# Reading the interface between a minibinder and a YdhG-like protein

A tryptophan lies among tyrosines on the strands of our target, a bacterial YdhG-like domain-containing protein. Neighbouring loops complete the site, which faces a helical minibinder of 66 residues.

Target sequence: MAQNTTQPTDQPVEQFLSGVEPERRREEAWRLVALIEEVTGASPVMWGTSIVGFGHHHYRYASGREGDWMNVGFSPRKAQMSVYGIQDHPGAESLLARLGPHTTGAGCVYVKRLDAVDEGVLRELVELAFQRGDHDATA

Starting binder: SKELMKMRMVITKAFKDDPAAYKKAVKALENGDYKEVIRIFKAAFGPPAAVFIPDFEQYLAEYQAQ

Predicted complex (target, then binder):
Amino acid sequence: MAQNTTQPTDQPVEQFLSGVEPERRREEAWRLVALIEEVTGASPVMWGTSIVGFGHHHYRYASGREGDWMNVGFSPRKAQMSVYGIQDHPGAESLLARLGPHTTGAGCVYVKRLDAVDEGVLRELVELAFQRGDHDATA
Amino acid sequence: SKELMKMRMVITKAFKDDPAAYKKAVKALENGDYKEVIRIFKAAFGPPAAVFIPDFEQYLAEYQAQ
């Protein structure tokens, strides 16, 4: 039951990031922490074992399922960086079209090389994600 | 194949405590209905489905590239 619902944890983000491989992915993760902190003013918090999240909003599905989730976050993965919360907002589609190399999954955006995307566009996507309200989990 | 087994392992990990969702997700996988697998993840977890969907999508992409 509880393992199916990811929650904020007390694990220090620095401890998690220190173990990220390869070194390039670790460096990209720290760049994302700095970028998101600068844009949002929020501090990173671990969500589950592998997601670094920023901010907080309440979601409620039409089915009645509800809970709390981060506004924006990322998970450093070996093959690519998973970036959460930067899609499915008004204006996000046009920004993603200008972001540079990425693919869009069902729950996140995948970036293989952070240095290949437009940092300014990424900052705008993060700002949009962070302005998300308490009720926007429903379509 | 190896990729199909990896996709099933993601489903097993996600639904080890939910036999009904497990059976639905495995049946969808066996039928090649990958959108239904993702829908089942989202219905069960909401936004926290983000823990499982990237692994599933990676293995699916590898499977379809064969």
């Amino acid at each position: 039951m509880a393992q199916n619902t990811t929650q904020p944890t007390d694990q220090p983000v620095e401890q998690f990031l220190s173990g990220v491989e390869p070194e390039r992915r670790r460096e990209e993760a720290w760049r994302l922490v700095a970028l998101i902190e600068e844009v949002t003013g929020a501090s990173p918090v671990m969500w589950g074992t592998s997601i670094v999240g920023f901010g907080h909003h309440h979601y409620r599905y039409a089915s009645g399922r509800e809970g709390d989730w981060m506004n924006v976050g990322f998970s450093p993965r070996k093959a690519q960086m998973s970036v959460y919360g930067i899609q499915d907002h008004p204006g996000a589609e046009s920004l993603l079209a200008r972001l540079g190399p990425h693919t869009t999954g069902a729950g996140c955006v995948y970036v293989k090389r952070l240095d290949a995307v437009d940092e300014g566009v990424l900052r705008e996507l993060v700002e949009l994600a962070f302005q998300r309200g308490d009720h926007d989990a429903t379509a | 194949s190896k990729e199909l087994m990896k996709m099933r392992m993601v489903i097993t990990k996600a639904f080890k405590d939910d036999p009904a969702a497990y059976k639905k997700a495995v049946k969808a996988l066996e039928n090649g209905d990958y959108k239904e697998v993702i829908r089942i993840f989202k219905a069960a977890f909401g936004p926290p489905a983000a823990v499982f969907i990237p692994d599933f999508e990676q293995y699916l992409a590898e499977y379809q590239a064969q």

Every structure and binding outcome here comes from computation rather than experiment.

Initially, binder helix 4 makes most of the contacts, reaching from target W69 to target R77 and the loop around target A106. Each trial mutates the parent sequence, the best binder so far. Residues belong to the binder unless marked as the target's.

## Trial 1: K to N at position 16, I to F at 38, F to T at 45

Problem: What happens when a loop loses a charge and helix 3 redistributes its bulk?

Solution: Predicted binding is reduced, and the binder cannot be placed reliably. In the parent sequence, I38 rests against target A106, F45 grazes the target, and K16 has no lasting contact. No single mutation can be blamed.

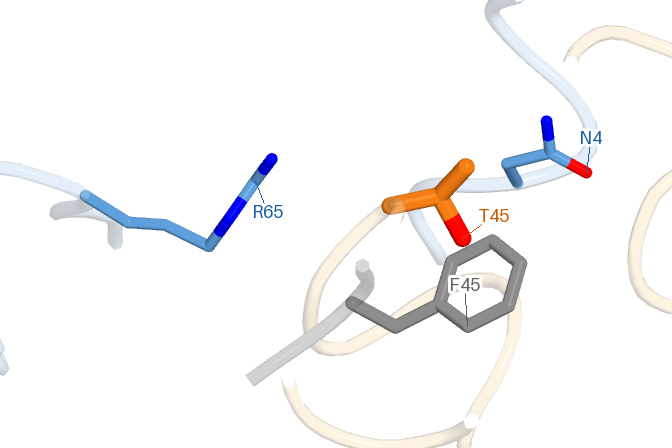
F to T at position 45, overlaid on the parent pose near target N4 and R65, with the old side chain gray, the new orange and target residues blue. Dashes in these pictures mark polar contacts in a single prediction; the text counts only contacts that most of the models share.

## Trial 2: K to F at position 42

Problem: Can an aromatic ring replace a lysine in helix 3?

Solution: The variant is predicted to bind more tightly and becomes the parent sequence. F42 still touches target A106 but lacks lysine's hydrogen bond to that backbone, and A50 loses its bond to target Y84. These contacts do not explain the gain.

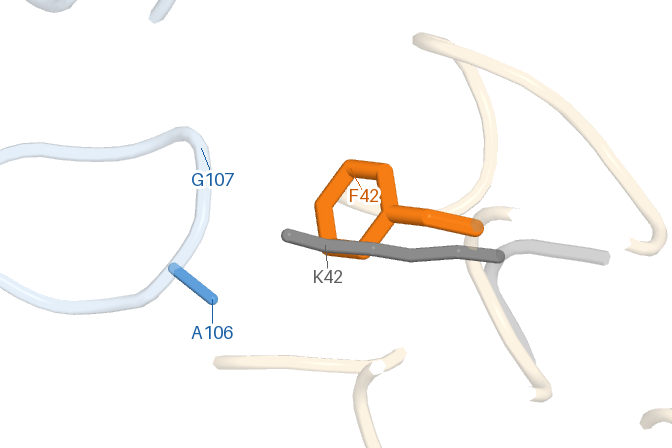
K to F at position 42, beside target A106 and G107.

## Trial 3: P to D at position 54

Problem: How does an acid fare within helix 4?

Solution: The modelled interface improves greatly, and D54 is carried forward. Proline simply lies against target R77, C108 and Y110. Aspartate forms a salt bridge with target R77 and hydrogen bonds with target S82 and Y84. Its carboxylate probably satisfies polar partners that proline cannot.

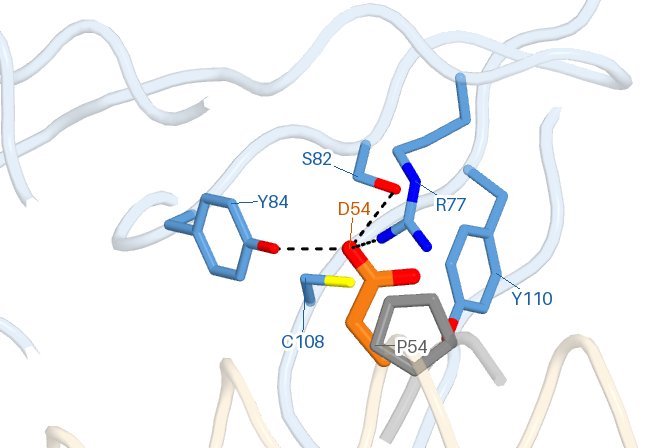
P to D at position 54, among target R77, S82 and Y84.

## Trial 4: D to E at position 54

Problem: Does the length of that acid matter?

Solution: Glutamate comes out behind in the prediction. It keeps the same polar partners, but V51 and E57 lose their packing against target I51 and Y110, respectively. The extra methylene may nudge the helix out of position.

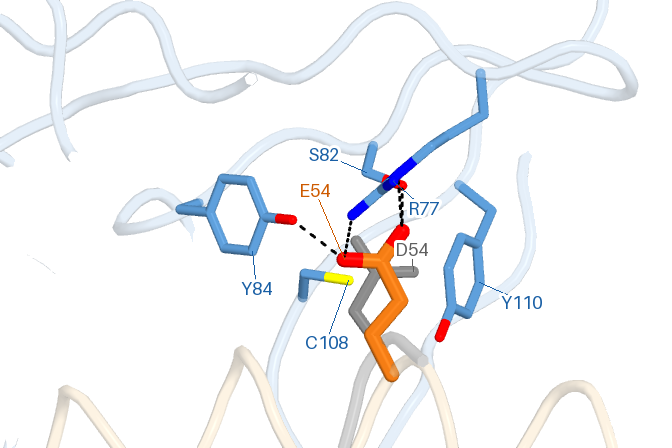
D to E at position 54, among target R77, S82, Y84 and Y110.

## Trial 5: F to Y at position 42, A to Y at 43, E to I at 57

Problem: What about tyrosines in helix 3 and a hydrophobic residue in helix 4?

Solution: This is a far poorer predicted binder, with no dependable docking arrangement. Isoleucine cannot reproduce E57's hydrogen bonds to target Y110 and the target A106 backbone, although crowding by the tyrosines could also contribute.

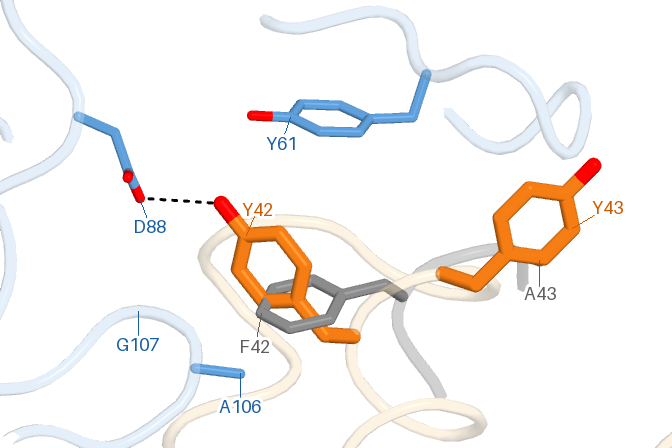
F to Y at position 42 and A to Y at 43, near target Y61 and A106.

## Trial 6: F to Y at position 45, P to S at 48, Q to E at 58

Problem: How do added hydroxyls and a charge affect helices 3 and 4?

Solution: The modelled interface deteriorates sharply. Previously marginal positions gain contacts: Y45 bonds through its backbone to target Y59, and E58 pairs with target R77. However, position 48 loses target N4 and Y59, and D54 stops packing against target Y84. Those losses may outweigh the gains.

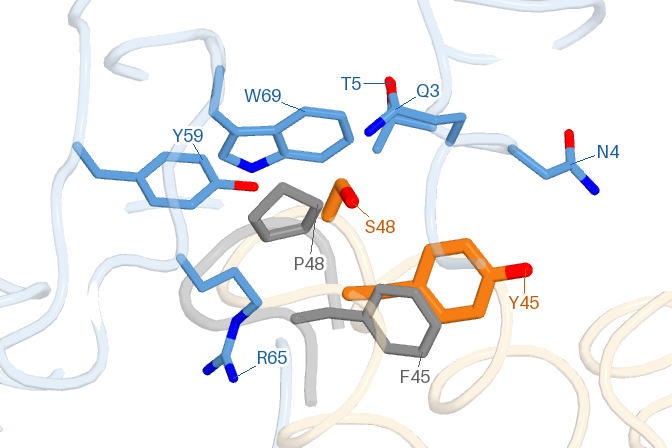
F to Y at position 45 and P to S at 48, near target N4, Y59 and W69.

## Trial 7: A to L at position 21, F to K at 42, Q to T at 58

Problem: What if lysine returns alongside mutations in helices 2 and 4?

Solution: Predicted binding is improved, and all three mutations enter the parent sequence. K42 regains its hydrogen bond to target A106, and the A14 backbone gains one to target N4. Neither L21 nor T58 steadily contacts the target. Since phenylalanine beats lysine in trial 2, we cannot simply credit K42.

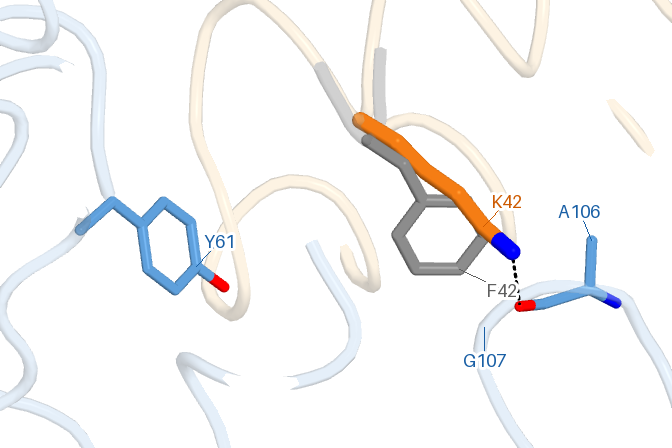
F to K at position 42, near target Y61, A106 and G107.

## Trial 8: P to V at position 48, A to N at 50, D to Y at 55

Problem: How does helix 4 respond to larger side chains?

Solution: The variant is predicted to bind more weakly. N50 and Y55 add hydrogen bonds to target G107 and S50, respectively. Yet the D55 salt bridge to target R77 disappears, and V48 lacks proline's contacts with target T5 and Y59. Either loss could matter.

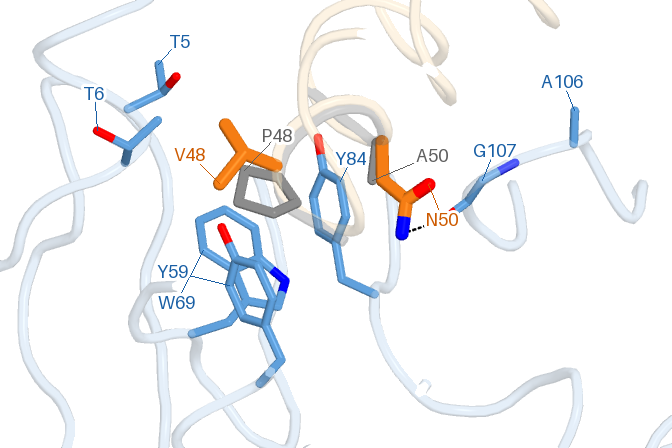
P to V at position 48 and A to N at 50, near target W69, Y84 and G107.

## Trial 9: I to N at position 53

Problem: Can a polar amide replace this hydrocarbon in helix 4?

Solution: Predicted binding is greatly reduced. N53 still meets target A106, but K42 loses its hold on that residue. The target alanine's methyl group probably suits a nonpolar neighbour, whereas an amide is costly to shield from water.

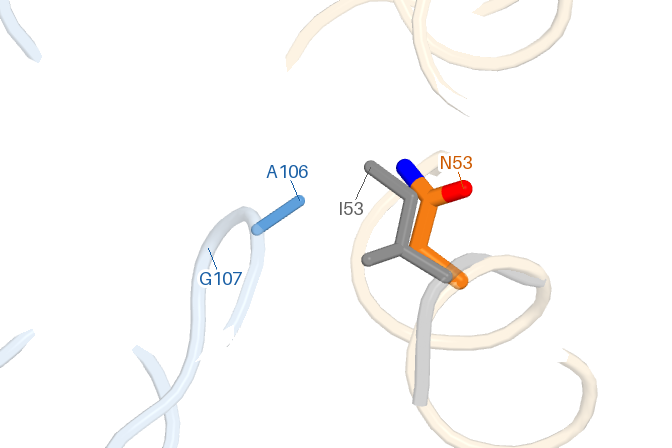
I to N at position 53, beside target A106 and G107.

## Trial 10: D to P at position 17

Problem: What does a proline do in the loop after helix 1?

Solution: Predicted binding is essentially unchanged, so the parent sequence stays. Aspartate only brushes target Q3, and proline target N4, suggesting that little depends on this side chain.

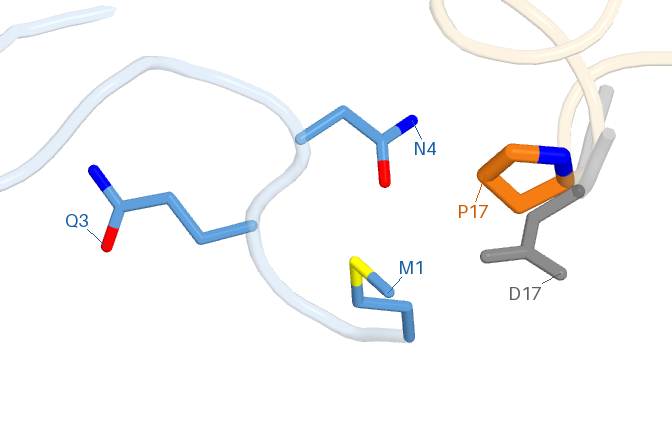
D to P at position 17, near target M1, Q3 and N4.

## Trial 11: K to D at position 42

Problem: What follows from reversing this charge in helix 3?

Solution: The variant comes out far behind in the prediction. D42 loses lysine's contacts with target A106 and merely skims target Y61. Both lysine and phenylalanine reach that alanine, so length may matter more than positive charge.

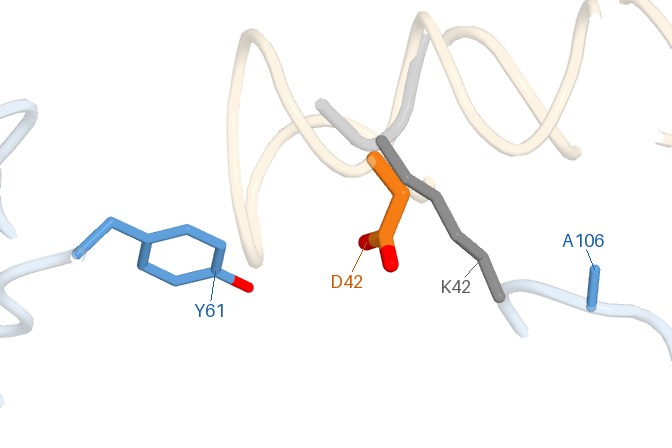
K to D at position 42, near target Y61 and A106.

## Trial 12: A to I at position 14, I to P at 53, E to Q at 57

Problem: What if helix 1 gains bulk while helix 4 takes a proline and an amide?

Solution: Binding is predicted to be much weaker, and the binder's placement becomes uncertain. Proline may distort the helix where I53 and E57 meet target A106, but A14, bonded to target N4, changes too. The causes remain entangled.

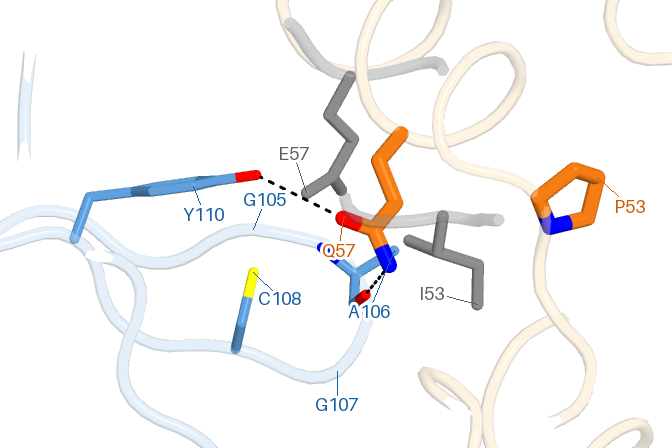
E to Q at position 57 and I to P at 53, near target A106 and Y110.

## Trial 13: A to E at position 43, F to H at 45, D to P at 54

Problem: How does the original proline fare with a more polar helix 3?

Solution: The modelled interface deteriorates greatly. P54 gives up the bonds to target R77, S82 and Y84, a likely cost given trial 3. Position 43 also loses its backbone bond to target R65, and position 45 loosens from target T5.

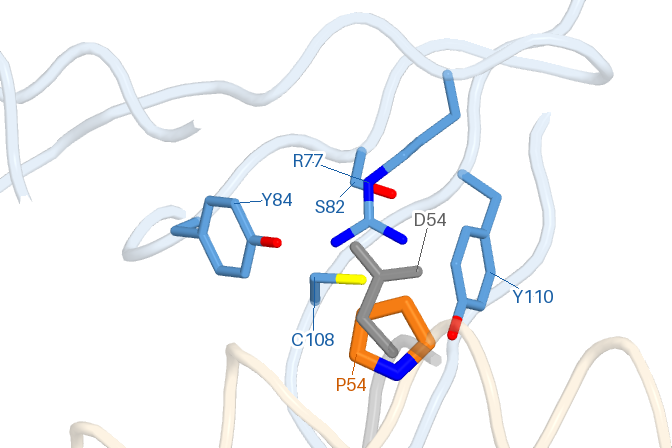
D to P at position 54, among target R77, S82 and Y84.

## Trial 14: K to D at position 42, P to A at 48, E to G at 57

Problem: Can smaller residues serve in helices 3 and 4?

Solution: The result is a much poorer predicted binder, without a trustworthy model of the complex. D42 is already unfavorable alone. Trimming P48 beside target W69 and removing E57's carboxylate beside target Y110 may add to the cost.

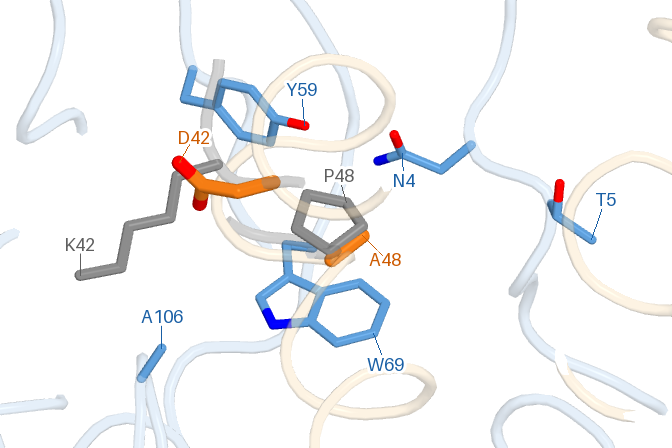
P to A at position 48 and K to D at 42, near target Y59, W69 and A106.

## Trial 15: G to K at position 46

Problem: What does a long side chain do between helices 3 and 4?

Solution: Predicted binding is sharply reduced, and no convincing pose emerges. G46 only lightly touches target Y61 and R65, so its contacts explain little. The turn may need glycine's backbone freedom, or lysine may crowd or repel target R65.

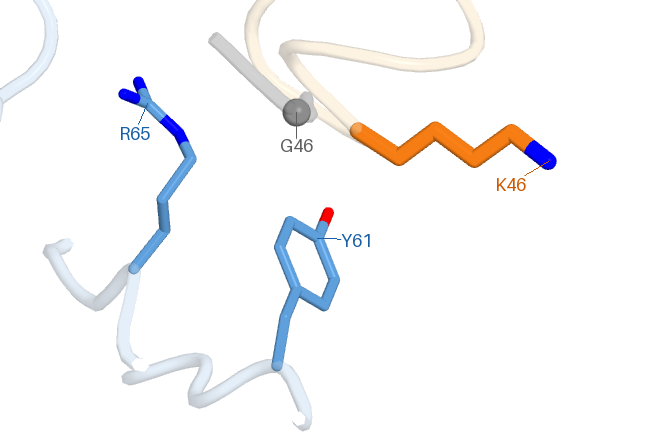
G to K at position 46, beside target Y61 and R65.

## Trial 16: P to S at position 48

Problem: How does serine fare by itself near the start of helix 4?

Solution: It is predicted to bind more weakly. S48 keeps contact with target W69 but loses target T5 and Y59. Proline's ring probably fits this aromatic surface better and may steady the helix's first turn.

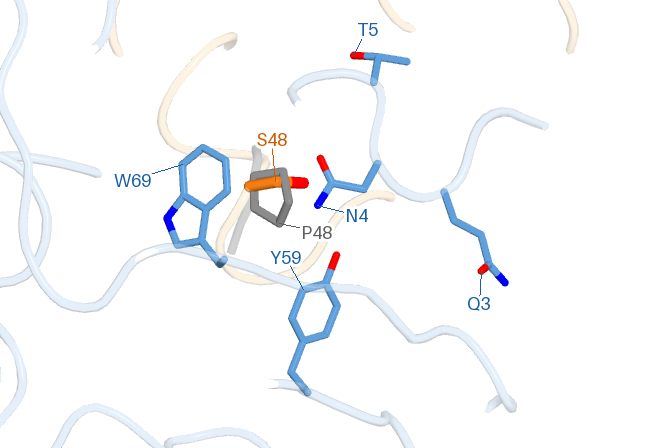
P to S at position 48, near target T5, Y59 and W69.

## Trial 17: A to N at position 43, P to S at 48, F to Y at 52

Problem: Do more polar neighbours change the answer for serine?

Solution: This combination also comes out behind in the prediction. S48 now hydrogen-bonds to target N4 and Y59, but position 43 loses target R65 and position 52 loses target N4. The new bonds apparently do not compensate.

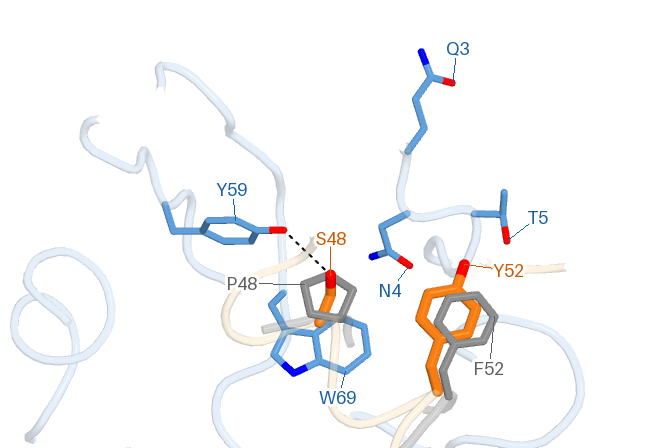
P to S at position 48 and F to Y at 52, near target N4, Y59 and W69.

## What this target wants from a binder

The best design comes from trial 7 and is predicted to bind far more tightly than the start. It carries A to L at position 21, P to D at 54 and Q to T at 58.

Final binder: SKELMKMRMVITKAFKDDPALYKKAVKALENGDYKEVIRIFKAAFGPPAAVFIDDFETYLAEYQAQ

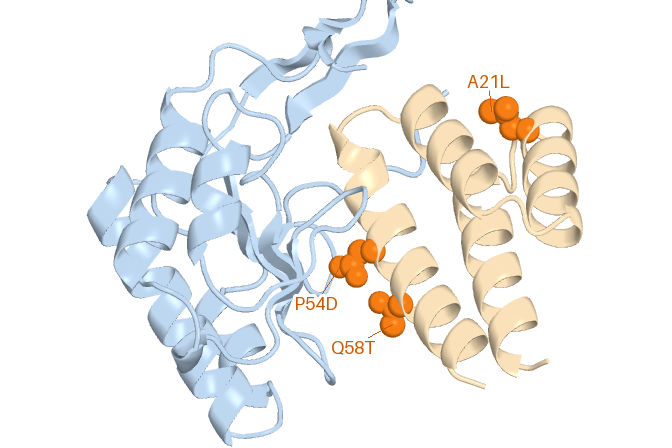
The final complex, with the target pale blue, the binder pale orange and side chains that differ from the start as orange spheres.

The predictions most clearly favor aspartate at position 54, facing target R77, S82 and Y84, over either glutamate or proline. Beside target A106, they favor nonpolar isoleucine at 53 and a long side chain, lysine or phenylalanine, at 42. Near target Y59 and W69, they favor glycine at 46 and proline at 48.

P47, D55 and E57 also carry the modelled interface, though P47 is never mutated and the two acids change only alongside other residues. The predictions argue against aspartate at 42, lysine at 46 and asparagine at 53, and against trading established packing for extra hydrogen bonds.